# Residue replacements in a minibinder against a DUF1018 protein

## The starting design

The starting design was an 80-residue minibinder with two helices, and it had no reliably predicted position on its target, a DUF1018 domain-containing protein from Weeksellaceae.

Target sequence: MKTKPQLIQQLMTIVSEKYSDRNARLADFGKILGYKVISTTNLTDIELTELIHCYTTGELPNPTIYAYFENENPQHRKVLSLAKQLGWRDVEKPTFASLHILGCWIKSYRCPVAGKTLKKMEPQEVSKVIFALEQMVIKKFKR

Starting binder sequence: NNDVPDIRQDLKDLRIEYRIDRANLIKEIKNTKSGLEKAYLIGALKRLIAKFKQQQLDLFAELSVAIKVQKRREREQKQQ

Modelled complex:
Amino acid sequence: MKTKPQLIQQLMTIVSEKYSDRNARLADFGKILGYKVISTTNLTDIELTELIHCYTTGELPNPTIYAYFENENPQHRKVLSLAKQLGWRDVEKPTFASLHILGCWIKSYRCPVAGKTLKKMEPQEVSKVIFALEQMVIKKFKR
Amino acid sequence: NNDVPDIRQDLKDLRIEYRIDRANLIKEIKNTKSGLEKAYLIGALKRLIAKFKQQQLDLFAELSVAIKVQKRREREQKQQ
């Protein structure tokens, strides 16, 4: 199993000659991943693997799948409710949470559970996610 | 094009942002009376520190490839 720095070295070796500058490279990473990438430090192990896969095969990742949920699961419904309170809302149906934005957040370093989709998390792991999102909601509205 | 200066600038910016974020979080911990909320903030501080250490390793990994590319290009230019 490769470490994160090893994945970065692998990705950079694949892509360093394909781009004229670093910003163009990071912008394309952002297009592939579905969010703005400012630095390689934004990327998780999973995203690095997805980028490596994309550049070697042409298959695009889908961050929305990280936010797929079981509607009968009350913890999952709480996660979606908190996402809506944060303003992470679907553009076409604003009464629904944006699974894209939530999926990107679940993939990020800000999520206390690394390397799992919401559906694969154990109940205690989902509780950590709920707590983190609750703290973000509290911080947003304490003004 | 040369990635090395860009990566070095990102490392500098990362260190500055970390110092600010750490100082703000330590201040928030000091001003928090609730034991449960304080424990959460201490955990967040530990995660901030671990994230920063990882972010530095990530930039060093990127930098190492960028330096290799720079040295190869310099050798190729000398042989023209």
């Amino acid at each position: 199993m490769k470490t994160k720095p090893q994945l970065i070295q692998q990705l950079m070796t694949i892509v360093s000659e394909k781009y004229s500058d670093r910003n163009a490279r990071l912008a394309d990473f952002g297009k592939i991943l579905g969010y703005k990438v400012i630095s390689t430090t934004n990327l998780t192990d999973i995203e690095l693997t997805e980028l490596i896969h994309c550049y070697t095969t042409g298959e695009l990742p889908n961050p929305t799948i990280y936010a797929y949920f079981e509607n009968e699961n009350p913890q999952h419904r709480k996660v979606l409710s908190l996402a809506k309170q944060l303003g992470w809302r679907d553009v076409e149906k604003p009464t629904f949470a944006s699974l894209h934005i939530l999926g990107c957040w679940i993939k990020s370093y800000r999520c206390p559970v690394a390397g799992k989709t919401l559906k694969k998390m154990e109940p205690q792991e989902v509780s950590k996610v709920i707590f983190a999102l609750e703290q973000m909601v509290i911080k947003k509205f304490k003004r | 094009n040369n990635d090395v200066p860009d990566i070095r600038q990102d490392l500098k910016d990362l260190r500055i942002e970390y110092r600010i974020d750490r100082a703000n979080l330590i201040k928030e911990i000091k001003n928090t009376k609730s034991g449960l909320e304080k424990a959460y903030l201490i955990g967040a501080l530990k995660r901030l520190i671990a994230k920063f250490k990882q972010q530095q390793l990530d930039l060093f990994a990127e930098l190492s490839v960028a330096i290799k590319v720079q040295k190869r290009r310099e050798r190729e230019q000398k042989q023209q």

All structures and changes in binding described here were computed, not measured. Each candidate was made from, and compared with, the best design up to that point, termed the parent sequence. All replacements were in the binder.

## The two binder helices

The first candidate carried Gln55His in helix 2, where the glutamine had no assignable partners. The predicted binding verdict was unfavorable, and the starting design was kept. The candidate also lacked a settled position, so contacts could not explain the result.

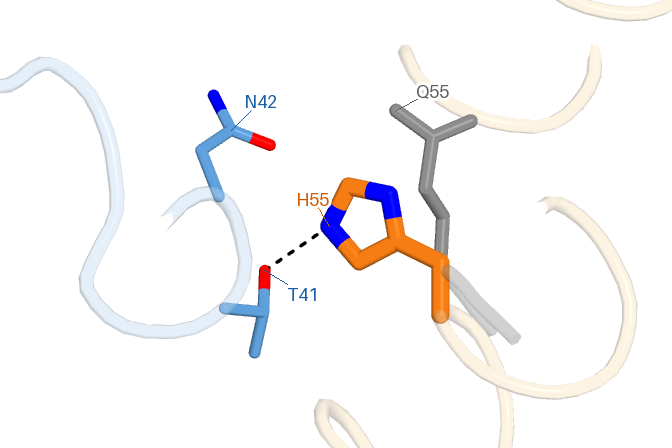
Gln55His is shown with target Thr41 and Asn42, with the old side chain gray, the new one orange and target residues blue. Here and below, any dashes link polar atoms that lie close in one sampled model; the description keeps to bonds found in a majority of the models.

Gln54Arg+Arg73Trp changed two helix 2 residues whose contacts were likewise unknown. Carrying this pair, the binder was predicted to bind worse than the parent sequence. Its placement remained uncertain, and neither replacement was retained.

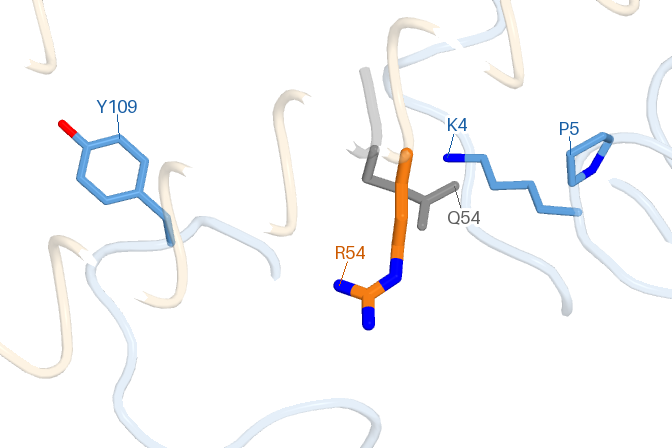
Gln54Arg is shown with target Lys4, Pro5 and Tyr109.

Asp6Pro+Ala61Val altered one residue in each helix, neither with defined partners. Predicted affinity diminished, and the pair was dropped. No dependable pose emerged. Proline can disturb a helix and valine favors one less than alanine does, but their effects could not be separated.

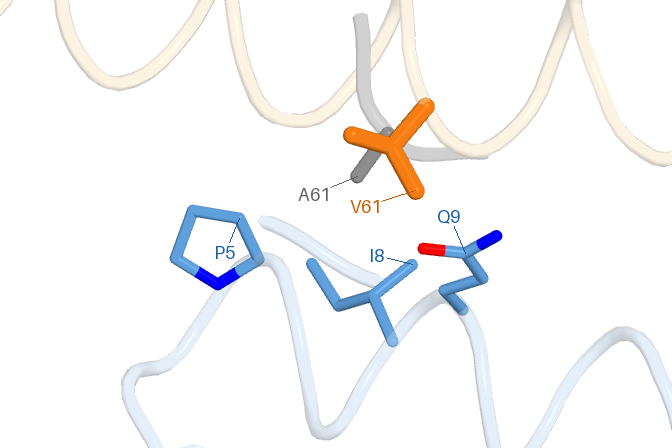
Ala61Val is shown with target Pro5, Ile8 and Gln9.

Asp21Glu+Glu37Thr lengthened an acidic side chain in helix 1 and replaced one in helix 2, again at positions without assignable contacts. The computed verdict was favorable, and this candidate became the parent sequence. The binder now adopted a defined pose, although neither new residue held a steady contact with the target. The benefit may have been indirect and could not be credited to either replacement alone.

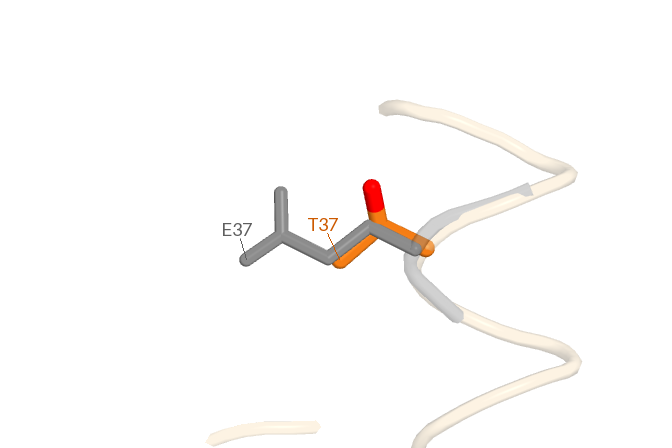
Glu37Thr is shown with the old binder laid onto the new pose and no target residue close enough to draw.

## Around target Arg22, Thr41 and Lys4

Asp10Glu extended a helix 1 aspartate that formed a salt bridge with target Arg22. With this replacement, the binder was predicted to bind far better than the parent sequence, and it was carried forward. Glu10 kept the salt bridge and added a hydrogen bond to target Ser39, while binder Ser64 gained one to target Gln9. The extra methylene probably let the carboxylate reach both of its partners.

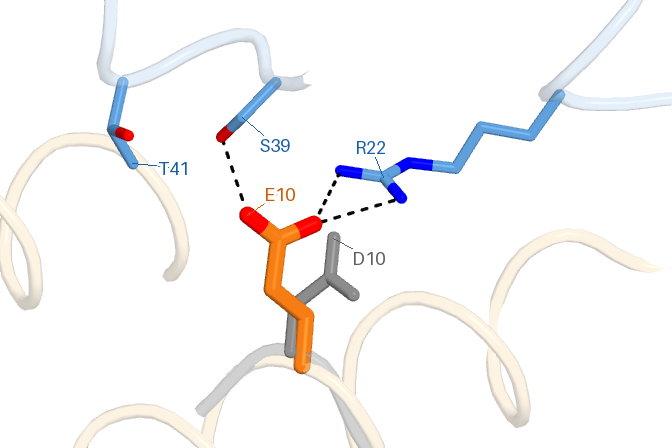
Asp10Glu is shown with target Arg22, Ser39 and Thr41.

Leu57Tyr+Leu59Arg replaced two helix 2 leucines, the first grazing target Pro5 and the second resting against target Thr41. Modelled affinity fell sharply, and both leucines were kept. The candidate could no longer be placed reliably. A bulky ring or a new positive charge may have disrupted packing, though neither was tried alone.

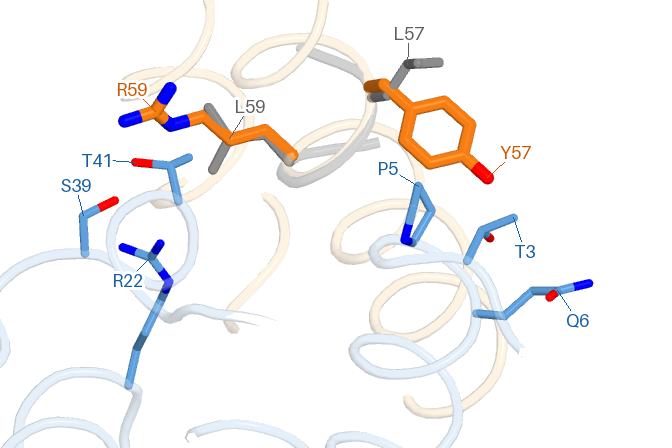
Leu57Tyr+Leu59Arg is laid onto the earlier pose, with target residues including Pro5, Arg22 and Thr41.

Asp58Glu lengthened a helix 2 aspartate that lay against target Lys4, Ile8 and Thr41 and formed a salt bridge with the lysine. The predicted verdict was unfavorable, so aspartate stayed. Glu58 preserved the salt bridge and the packing with Lys4 and Ile8, but touched target Pro5 instead of Thr41. Since the charge was unchanged, the site appeared to prefer the shorter side chain.

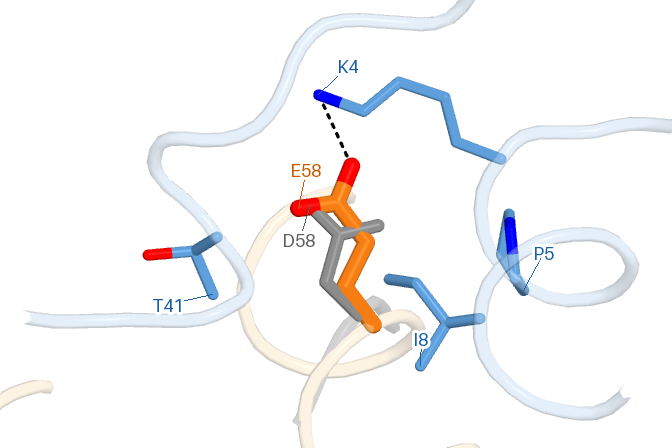
Asp58Glu is shown with target Lys4, Pro5, Ile8 and Thr41.

## Along helix 2 and the start of helix 1

Lys51His+Arg73Lys changed two helix 2 residues: Lys51 had no persistent target partner, whereas Arg73 formed a salt bridge with target Glu17. Carrying both replacements, the binder was predicted to bind better and became the parent sequence. His51 packed against target Tyr109, and Lys73 made no lasting contact. Packing between the two rings may have outweighed the lost salt bridge, but the individual contributions were unresolved.

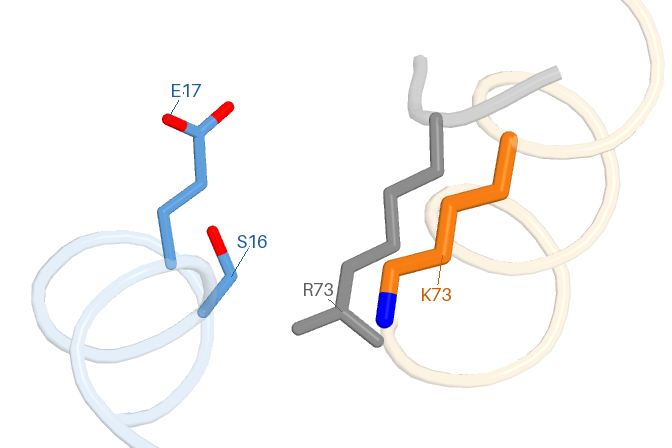
Arg73Lys is shown with target Ser16 and Glu17.

Ala61Asp put a carboxylate where alanine nestled among target Pro5, Ile8 and Gln9. Predicted affinity was greatly diminished, and the replacement was discarded. The binder lost its defined pose, plausibly because this close, partly nonpolar site could not accommodate a larger, charged group.

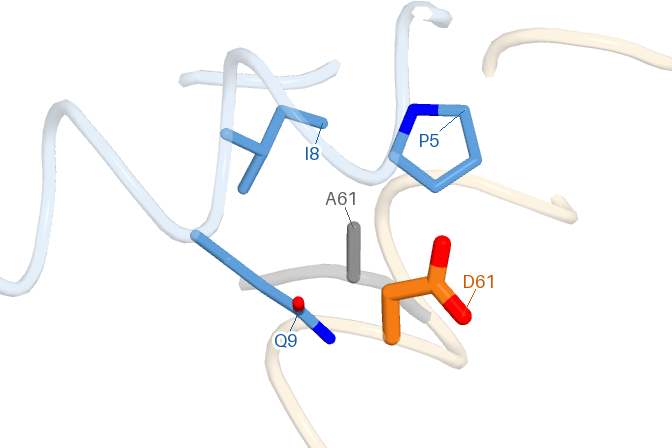
Ala61Asp is shown with target Pro5, Ile8 and Gln9.

Glu10His+Ala44Val replaced the glutamate linking target Arg22 and Ser39, along with a helix 2 alanine that brushed target Tyr109. The computed verdict was strongly unfavorable, and the parent sequence stood. No reliable pose remained. Histidine could not supply the negative charge that paired with Arg22, a likely cause, although valine may also have contributed.

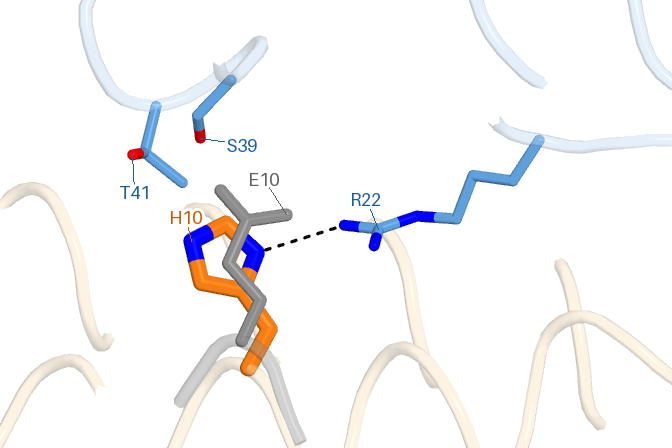
Glu10His is shown with target Arg22, Ser39 and Thr41.

Asp6Tyr+Ala44Trp put aromatic rings at positions that had only marginal contact with target Arg22 and Tyr109, respectively. This binder was expected to bind far worse than the parent sequence and was set aside. Tyr6 packed against target Arg22 and Trp44 against target Arg110. Binder Tyr40 also gained packing with target Gln135, and binder Gln55 a hydrogen bond to target Thr41. However, binder Asp3 and Ile7 lost their packing with Arg22, as did binder Glu62 with target Met12. The added bulk may have created new contacts at the expense of more valuable ones.

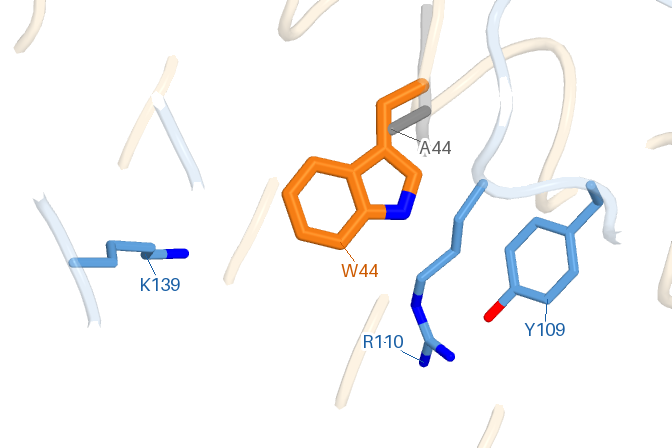
Ala44Trp is shown with target Tyr109, Arg110 and Lys139.

Glu62Ile removed a helix 2 glutamate that formed salt bridges with target Arg22 and Arg25, packed against target Met12 and Thr40, and hydrogen-bonded to that threonine. Computed affinity dropped steeply, and glutamate was retained. The candidate had no settled placement, consistent with a nonpolar side chain being unable to take over those polar interactions.

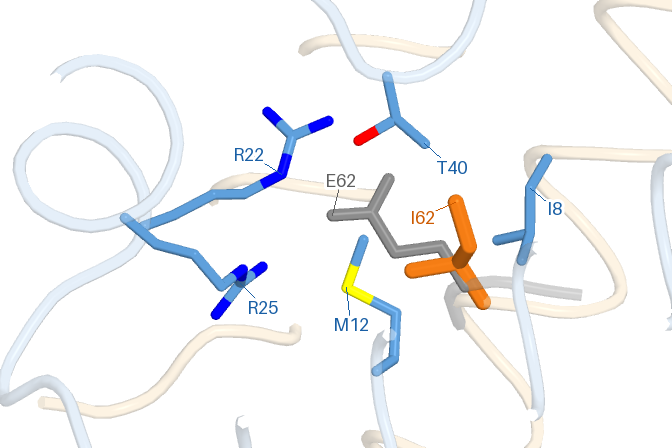
Glu62Ile is laid onto the earlier pose, with target Ile8, Met12, Arg22, Arg25 and Thr40.

Ile7Lys+Ala61Ser changed a helix 1 isoleucine lying against target Arg22 and the alanine beside target Pro5, Ile8 and Gln9. The predicted verdict was strongly unfavorable, and neither replacement was kept. The pose became uncertain. Lysine may have been repelled by Arg22, and serine may have been too polar for its site, but either or both could have been responsible.

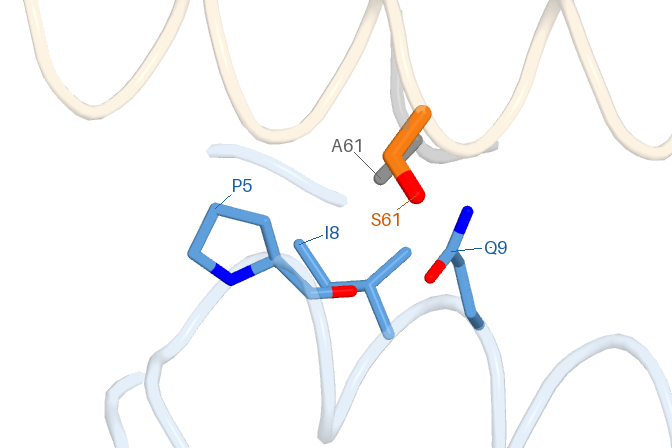
Ala61Ser is laid onto the earlier pose, with target Pro5, Ile8 and Gln9.

Asp58Glu was then tried in the parent sequence containing His51 and Lys73, where the aspartate touched target Lys4 and Ile8 and paired with the lysine's charge. Carrying it, the binder was predicted to bind far worse, and Asp58 again stayed. Glu58 made the same contacts, so these did not explain the loss, although the result again suggested a preference for the shorter acid.

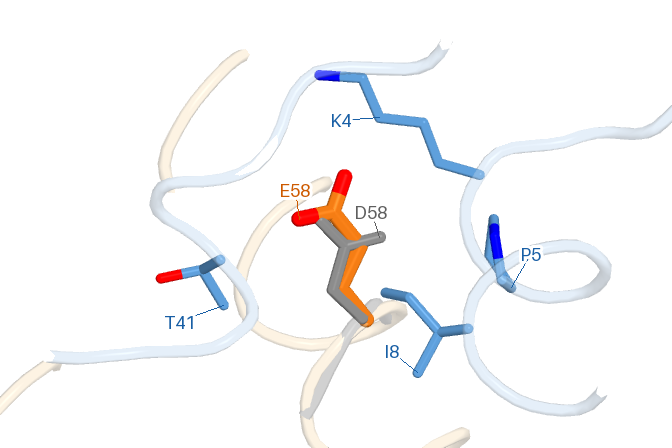
Asp58Glu is shown with target Lys4, Pro5, Ile8 and Thr41.

## The target's Tyr109 loop and arginine pair

Leu48Trp enlarged a helix 2 leucine that rested on target Tyr109. Predicted affinity diminished relative to the parent sequence, which was kept. Trp48 had no stable target contact, suggesting that the indole did not fit where leucine had packed.

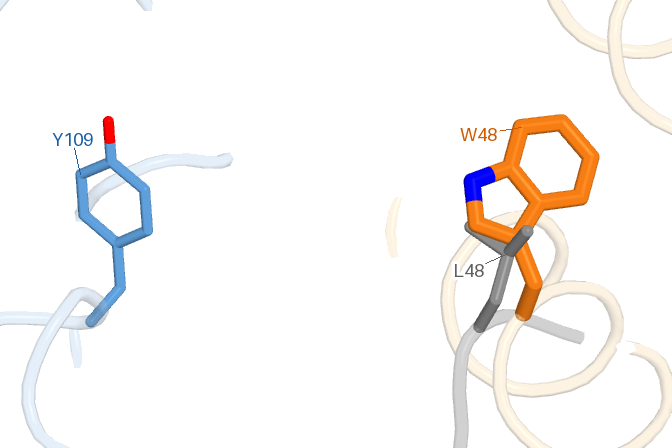
Leu48Trp is shown with target Tyr109.

Glu62Tyr replaced the glutamate that engaged target Met12, Arg22, Arg25 and Thr40. The modelled verdict was strongly unfavorable, and the candidate was dropped. As with isoleucine, no dependable pose was found. Tyrosine can pack and form hydrogen bonds, so the two results together pointed to a need for the carboxylate.

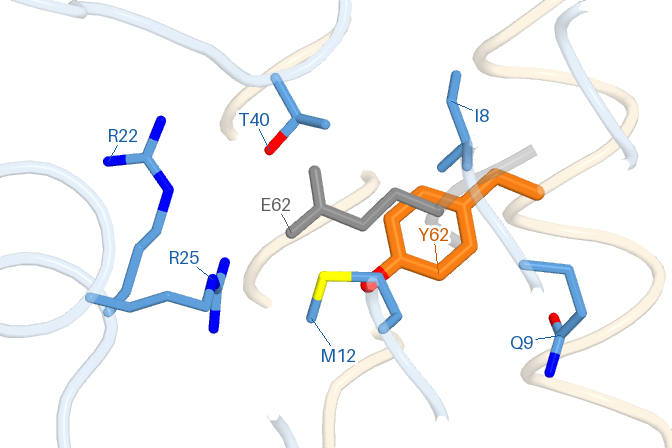
Glu62Tyr is shown with target residues including Met12, Arg22, Arg25 and Thr40.

Leu25Ile changed the branching of a helix 1 residue in glancing contact with target Arg110. This binder was predicted to bind about as well as the parent sequence, which remained in place. Ile25 packed against target Tyr109, and binder Glu62 gained packing with target Arg22. The conservative replacement appeared to be tolerated, but its added contacts brought no clear advantage.

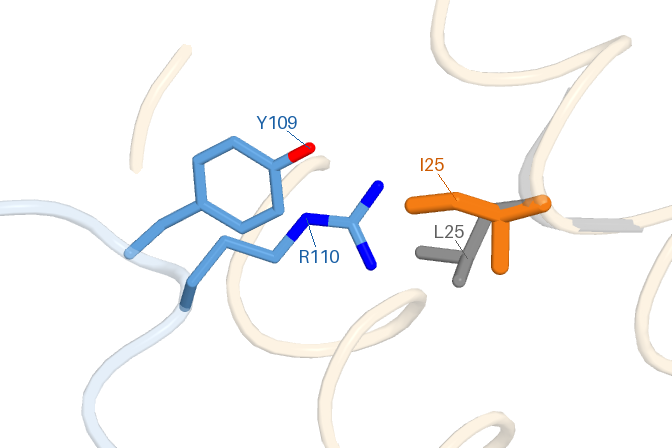
Leu25Ile is shown with target Tyr109 and Arg110.

## The whole interface

The best design overall carried Asp10Glu+Asp21Glu+Glu37Thr+Lys51His+Arg73Lys. It was predicted to bind far better than the starting design, and its interface was modelled with confidence.

Final binder sequence: NNDVPDIRQELKDLRIEYRIERANLIKEIKNTKSGLTKAYLIGALKRLIAHFKQQQLDLFAELSVAIKVQKRKEREQKQQ

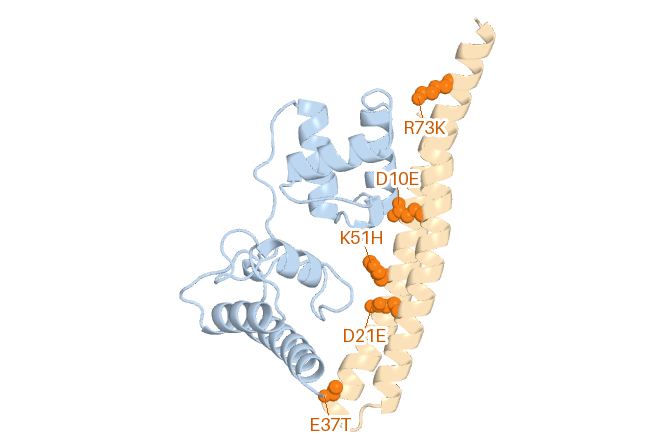
The final complex is shown with the target pale blue, the binder pale orange and side chains that differ from the start as orange spheres.

The predictions favored acidic side chains of suitable length facing the target's basic residues. These were glutamate at binder position 10 for target Arg22 and Ser39, glutamate at 62 for target Arg22, Arg25 and Thr40, and the shorter aspartate at 58 for target Lys4. They also favored alanine at 61 against target Pro5, Ile8 and Gln9, and leucine at 48 against target Tyr109. His51 shared that tyrosine, although its support came only from a paired replacement.

Other contacts in the final model were not tested in isolation. Binder Asp3 and Ile7 lay against target Arg22, binder Leu59 against target Thr41, and binder Val65 against target Gln9 and Met12. Binder Thr37 hydrogen-bonded to target Gln135, and binder Tyr40 and Arg47 to the backbone of the target's Tyr109 loop. Binder Asp3, Glu28 and Arg72 formed salt bridges with target Arg25, Lys139 and Glu17, respectively.

The predictions argued against removing the charge at binder position 62, lengthening the acid at 58, and placing an acid at 61 or tryptophan at 48. Paired replacements suggested, less certainly, avoiding loss of the acid at 10, positive charge at 7 or 59, and extra bulk at 44.